User: What surface of the DUF4180 domain-containing protein from Cytophagales does this 75-residue minibinder cover?

Target: MNHSLHNINGQVIAELHANGTIIRDAQQFLEIMMNLPADKMVIHQACIDESFFDLRSGLAGEILQKVVNYSRQLGIVGDFSSYESKSLRDFIRESNKSNTVVFVSTLGDALKRLSA

Starting binder: MTIYDAIYKYAKENGLDKNQTYLLFILAGGLEDKQIKQIEAMSDEGQLQVVKKIHEAGGNLSDEEVKELIEKYKN

Folding the sequences together gives this model.
């Protein structure tokens, strides 16, 4: 599994690197998360199946439950401005009020939020 | 109130911690915009009952189940 480690304020954050989509279900996500050498991880939007961003698919629910249940933190870097679903936009806004799971536009913002 | 206000109030009244409350936000996120509008038009008590059912069901309410809850608590 290709990843980079970032050390910010004494905290280690793993950035996942992938060519295209490698996370298509919650089990794949769990295996990746448990094999990274950090409790805080960043993924890029392109790494995860687009159904994640259709909340009715259940994929986001399954994945984010793993993050919470295993006491981890997740940053998702991408461009979320084009999504028209009110429920998705509201969910992203509410999630961004905490640092457990953050949706941000840059790696730097993800690292800042996860190291706070 | 909003669905998120109802979730926060439900979590406070039932002693949910931050992680349990966040999981409830995740489960409620599976609702469609139309369903959210319908729920937010209900009384505060109706909204809390819908949130309770979402919590108990683990977020797996069908359109028909949401419709039934809305009918039950719209007054």
């Amino acid at each position: 599994m290709n990843h980079s480690l970032h050390n910010i304020n004494g905290q280690v954050i793993a950035e996942l690197h992938a060519n295209g989509t490698i996370i298509r279900d919650a089990q794949q996500f769990l295996e990746i998360m448990m094999n990274l050498p950090a409790d805080k991880m960043v993924i890029h939007q392109a790494c995860i199946d687009e159904s994640f961003f259709d909340l009715r698919s259940g994929l986001a629910g399954e994945i984010l439950q793993k993050v919470v249940n295993y006491s981890r933190q997740l940053g998702i870097v991408g461009d979320f401005s084009s999504y028209e679903s009110k429920s998705l936009r509201d969910f992203i806004r509410e999630s961004n009020k905490s640092n457990t799971v953050v949706f941000v536009s840059t790696l730097g913002d993800a690292l800042k939020r996860l190291s706070a | 109130m909003t669905i998120y206000d109802a979730i926060y109030k439900y979590a406070k009244e039932n002693g949910l911690d931050k992680n349990q409350t966040y999981l409830l936000f995740i489960l409620a996120g599976g609702l469609e915009d139309k369903q959210i509008k319908q729920i937010e038009a209900m009384s505060d008590e109706g909204q809390l009952q819908v949130v309770k059912k979402i919590h108990e069901a683990g977020g797996n309410l069908s359109d028909e189940e949401v419709k039934e809850l809305i009918e039950k608590y719209k007054n």

Model: It covers a mostly helical surface, where target L64, V68, F91 and V101 form a hydrophobic patch among polar and charged residues. The binder's second helix lays N19, Y22, L23 and I26 against it, while binder Y4, E32 and D33 meet the polar surroundings. All structures and outcomes here are computed rather than measured, with each effect resting on how a predicted interface scores.

User: With the starting binder as the parent, what does D33N do?

Model: This candidate scores below the parent. Binder D33, in the third helix, hydrogen-bonds to the side chain and backbone of target S87. Asparagine is similar in shape but neutral, and the binder is no longer placed reliably, which suggests that the charge matters.

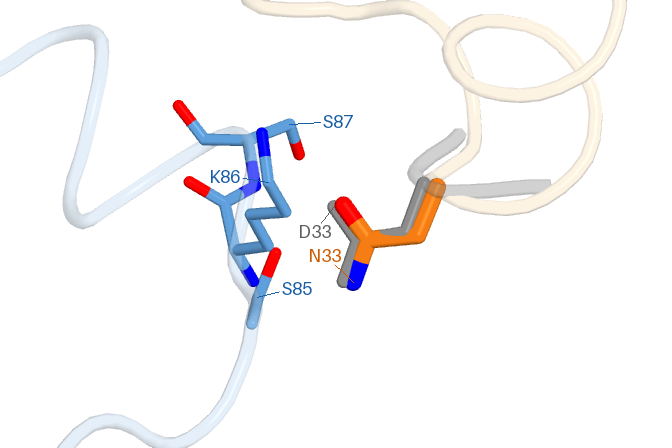
D33N is overlaid on the parent's pose, with the old side chain gray, the new one orange and target S85, K86 and S87 blue. Dashes in these pictures mark polar contacts in a single prediction; the text follows the consensus of the predictions, so the two can differ.

User: What about Y4K, in the first helix?

Model: Predicted affinity decreases. The tyrosine rests against target D90 and E94. Lysine might seem a natural partner for those acids, but it yields no dependable binding arrangement, so the ring's broad surface may count for more than charge here.

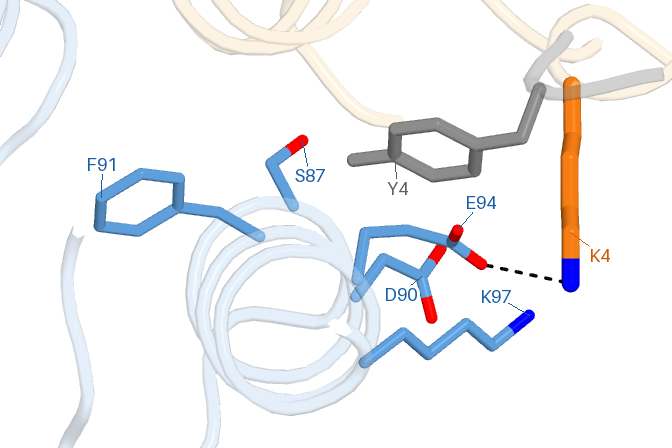
Y4K is shown with target S87, D90, F91, E94 and K97.

User: And K18P/L23Y, in the second helix?

Model: The pair is predicted to destabilize the complex. Binder K18 has no lasting target contact, while L23 lies against target Q65 and V68. With both changed, the binder's position is uncertain. Proline could disturb the helix or tyrosine could crowd the interface, but the two cannot be separated.

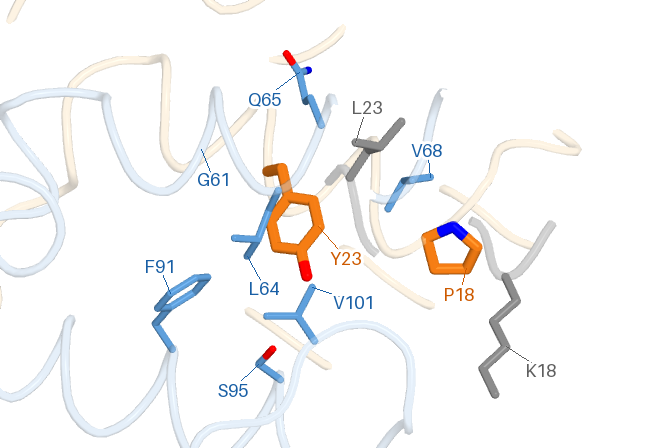
K18P/L23Y appears with target residues including L64, Q65 and V68.

User: How does Q47M fare?

Model: It is predicted to be harmless, with no gain, so it is not kept. Neither side chain at this fourth-helix position engages the target steadily. Binder I26 picks up a contact with target Q65, to no evident benefit.

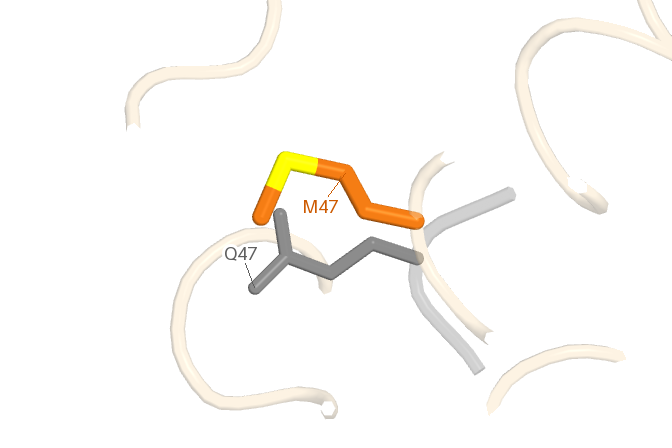
Q47M is shown with no target residue near enough to draw.

User: What happens with Y22K?

Model: The predicted effect is negative. Binder Y22 nestles against target V68, S95 and V101 and hydrogen-bonds to S95. With lysine, no trustworthy pose emerges. A flexible, charged chain probably suits those valines poorly compared with an aromatic ring.

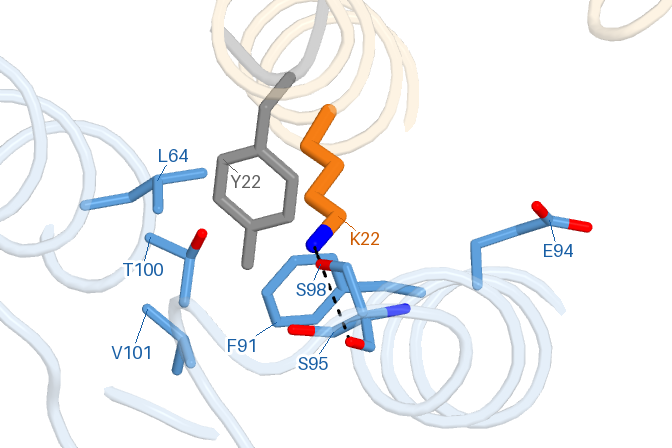
Y22K is drawn with target residues including F91, S95 and V101.

User: And E32D, in the loop after the second helix?

Model: It scores about level with the parent, which keeps E32. Both acids form a salt bridge with target R56, and aspartate also leans against it, so either length appears adequate.

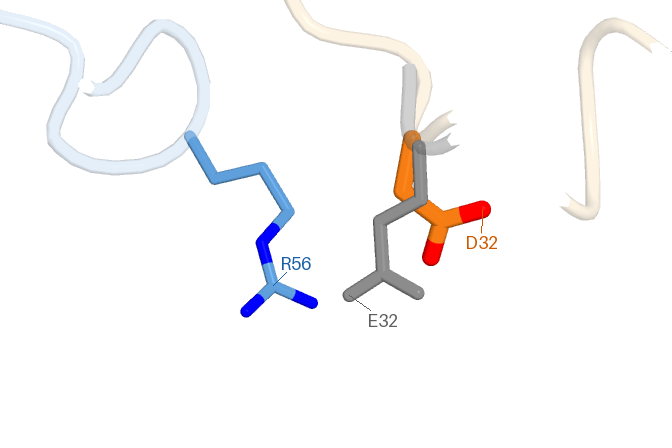
E32D is shown beside target R56.

User: What does L23R do?

Model: Predicted affinity is essentially unchanged, and leucine stays. Its packing against target Q65 and V68 gives way to a hydrogen bond from arginine to target N69, plausibly an even trade.

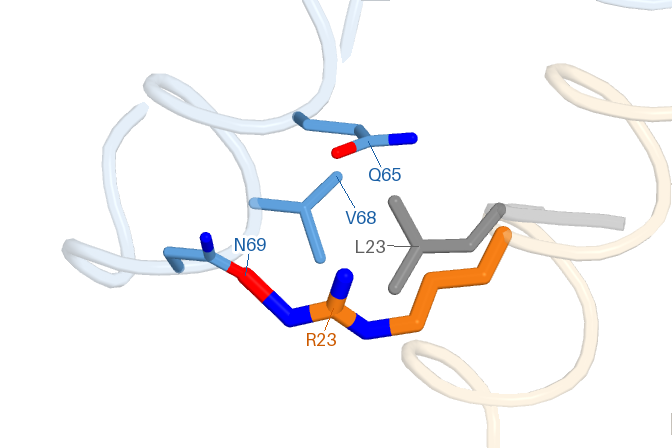
L23R appears with target Q65, V68 and N69.

User: How about K18Y/D33W?

Model: This candidate is predicted to be harmful, and its docking is unresolved. Tryptophan removes the carboxylate that bonds to target S87. That is the likelier cause, since binder K18 has no steady partner on the target, though neither change is isolated.

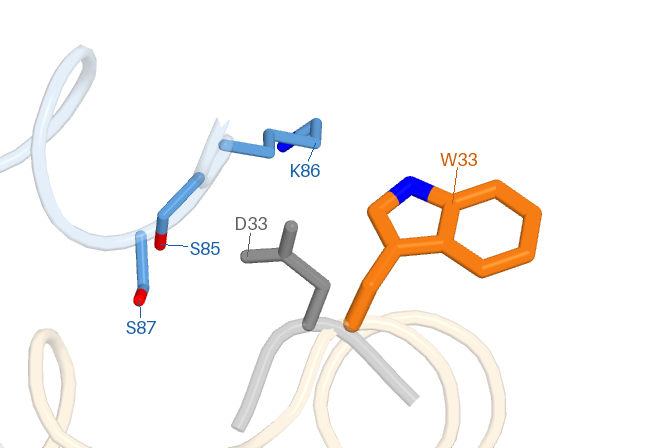
D33W is overlaid on the parent's pose near target S85, K86 and S87.

User: And D33E?

Model: Predicted affinity increases, and this candidate becomes the parent. Where aspartate bonds only to target S87, glutamate hydrogen-bonds to S85 and the backbone of K86 and S87, while resting against S87. Its extra carbon probably brings the charge closer to the start of that target helix, where exposed backbone NH groups welcome an acid. Binder I26 also gains contact with target Q65.

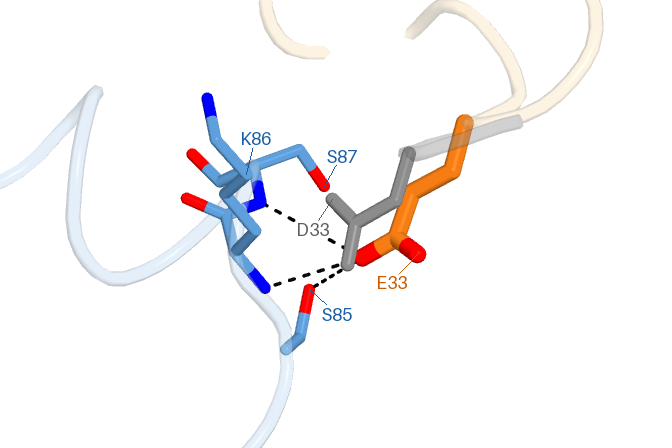
D33E is shown with target S85, K86 and S87.

User: What does E33Q do to that parent?

Model: It scores far below it. Glutamine keeps the reach but lacks the charge, and the bonded arrangement at target S85, K86 and S87 gives way to an uncertain placement. As with D33N, an amide seems a poor substitute for the acid.

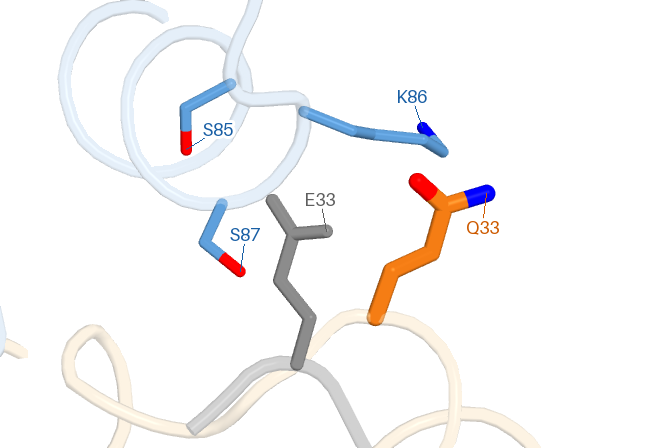
E33Q is drawn beside target S85, K86 and S87.

User: What about L27Y/G30Q, in the second helix?

Model: The pair is predicted to stabilize the complex greatly, and both changes are carried forward. Binder position 27 only grazes target Q65, before and after. G30 skims target L55 and R56, whereas Q30 hydrogen-bonds to R56 through its own backbone. Relative to the parent, binder E32 and D63 gain salt bridges to R56, while I26 loses contact with target F91. The binder may settle more snugly around R56, but neither change alone can be credited.

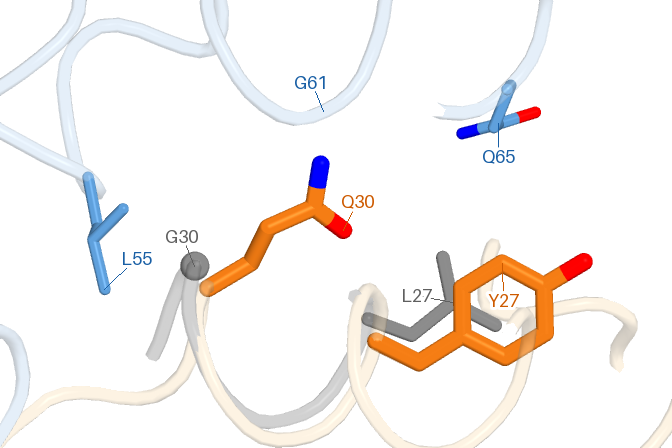
L27Y/G30Q appears with target L55, G61 and Q65.

User: And Y4P/Q30L?

Model: Predicted affinity decreases sharply. The parent has Y4 against target D90 and E94 and the Q30 backbone bonded to target R56, while this candidate finds no convincing pose. Proline removes the ring and may distort the first helix, though leucine could contribute too.

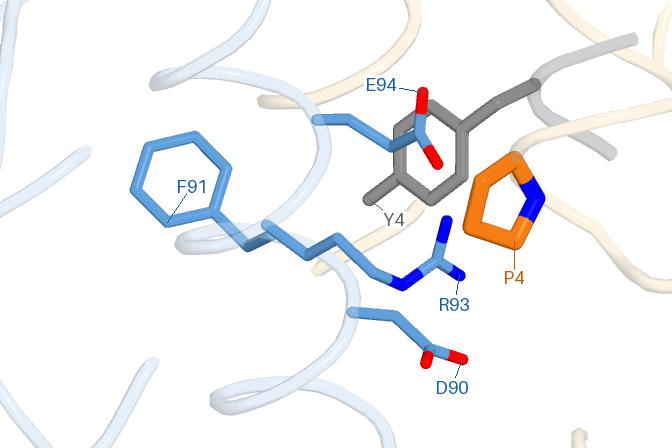
Y4P is shown with target D90, F91, R93 and E94.

User: How does L23F fare?

Model: The predicted effect is strongly negative. Phenylalanine touches target Q65 and V68 just as leucine does, yet binder E33 loses its bonds to target S85 and the K86 backbone, along with its packing against S87. A rigid, bulky ring may shift the whole binder, whereas the flexible arginine tolerated earlier could bend aside.

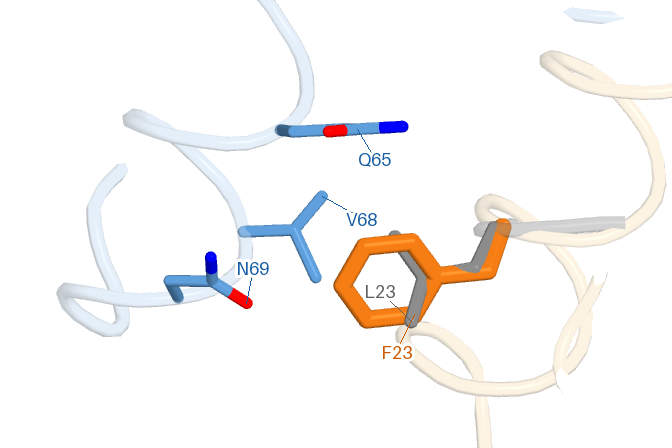
L23F is drawn with target Q65, V68 and N69.

User: What happens with Q30Y/L31Q?

Model: This candidate scores far below the parent. Tyrosine lies against target G58 instead of making the backbone bond to R56, and binder loop residue 31 goes from brushing target R56 to brushing S87. Binder E32 and D63 both lose their salt bridges to R56, a likely reason for the drop, whichever change is responsible.

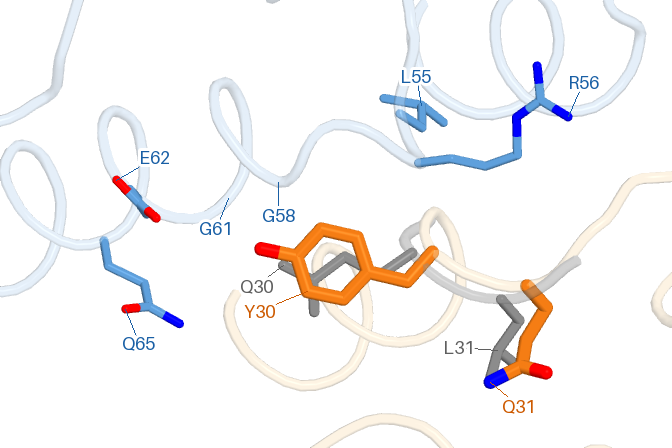
Q30Y/L31Q appears with target residues including L55, R56 and G58.

User: And Q30M?

Model: It is predicted to be harmful. Methionine keeps the backbone hydrogen bond to target R56, so the contacts do not explain the preference for glutamine.

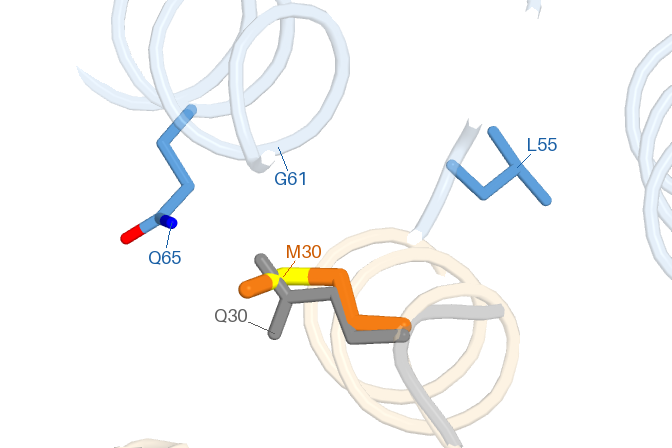
Q30M is shown with target L55, G61 and Q65.

User: What about F25W/E33D?

Model: Together they are predicted to destabilize the complex substantially. In the second helix, binder F25 hardly reaches target F91 and E94, while tryptophan presses against E94 and S95, and binder I26 regains F91. Aspartate still bonds to target S87 and the K86 and S87 backbone, but loses S85 and shifts its packing from S87 to K86. The shorter acid may be costly, as D33E suggests, though tryptophan could share the blame.

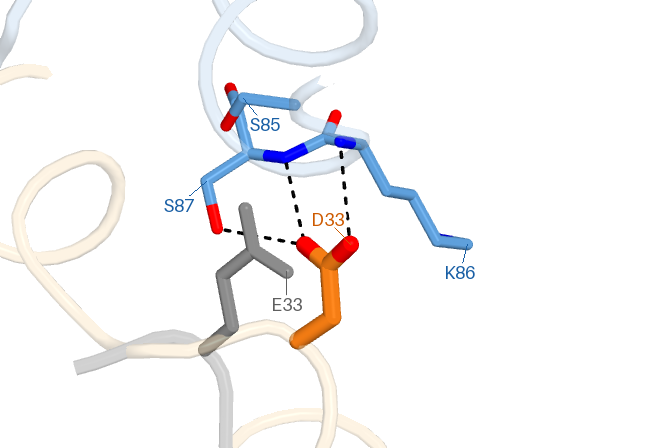
E33D is drawn with target S85, K86 and S87.

User: What does E33L do?

Model: Predicted affinity decreases. Leucine sits against target K86, but its hydrocarbon side chain cannot replace glutamate's hydrogen bonds to S85 and the neighboring backbone.

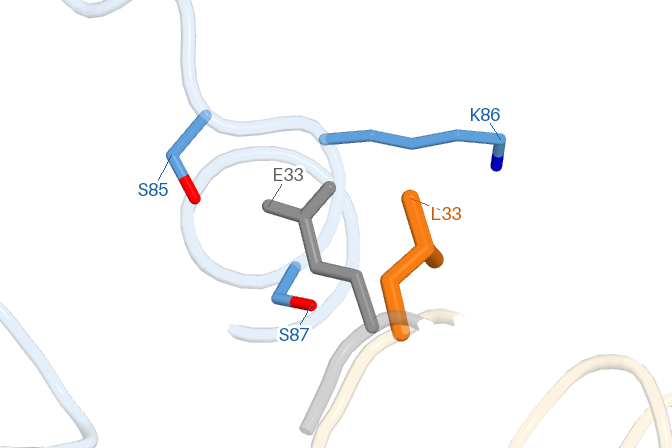
E33L appears beside target S85, K86 and S87.

User: And E33R?

Model: It scores below the parent. Arginine makes only glancing contact with target S87, and glutamate's hydrogen bonds are gone. A positively charged donor is presumably mismatched with a site that offers backbone NH groups.

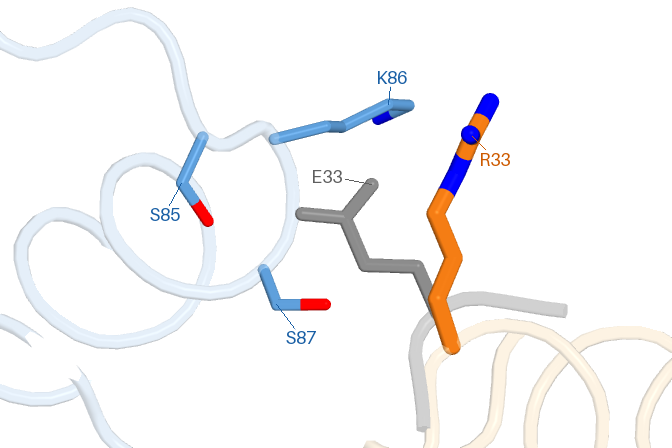
E33R is shown with target S85, K86 and S87.

User: How does Y8R, in the first helix, fare?

Model: The predicted effect is positive, and the change is kept. Tyrosine only skims target E94 and K97, whereas arginine forms a salt bridge with E94, and binder Y4 gains contact with target F91. These gains apparently outweigh having the like charge of K97 nearby.

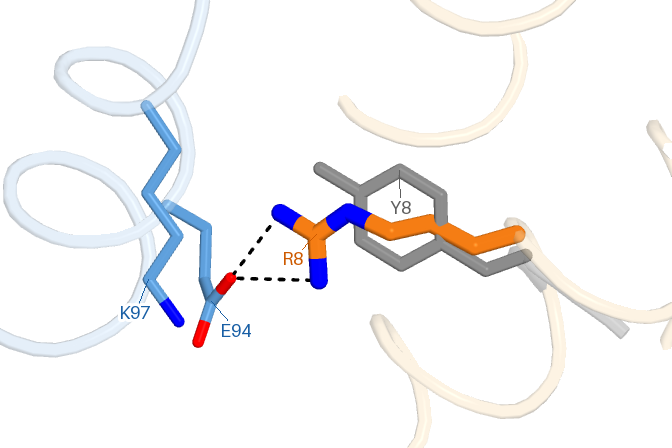
Y8R is drawn with target E94 and K97.

User: Which design ranks highest overall?

Model: The one carrying Y8R/L27Y/G30Q/D33E, which scores far above the start and has a confidently predicted interface.

Its sequence: MTIYDAIRKYAKENGLDKNQTYLLFIYAGQLEEKQIKQIEAMSDEGQLQVVKKIHEAGGNLSDEEVKELIEKYKN

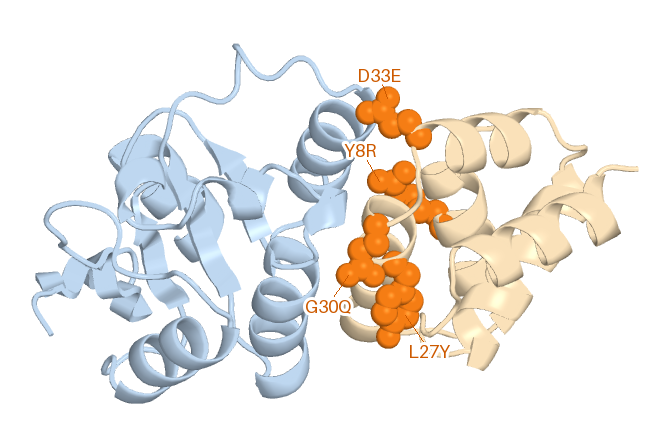
The whole complex is shown with the target pale blue, the binder pale orange and the Y8R/L27Y/G30Q/D33E side chains as orange spheres.

User: What does this target want from a binder?

Model: The predictions favor a hydrophobic center with charged anchors around it. In the center, binder Y22 supplies a ring for target V68, T100 and V101 and a hydrogen bond to S95. Aliphatic L23 and I26 cover target G61, L64, Q65 and V68, with binder N19 also against V68.

Around that, they favor glutamate at binder position 33, with the charge and reach to bond to target S85, K86 and S87. Target R56 is best met by acids at binder positions 32 and 63 and by the backbone of Q30, which comes paired with Y27. On the first helix, the preference is for aromatic Y4 against target D90, F91 and E94, and arginine at position 8 opposite E94.

The predictions disfavor neutral or positive residues at binder position 33, lysine in place of Y4 or Y22, an aromatic ring at 23 and methionine at 30. Helix prolines and other replacements of Q30 also look risky, although they appear only in paired changes.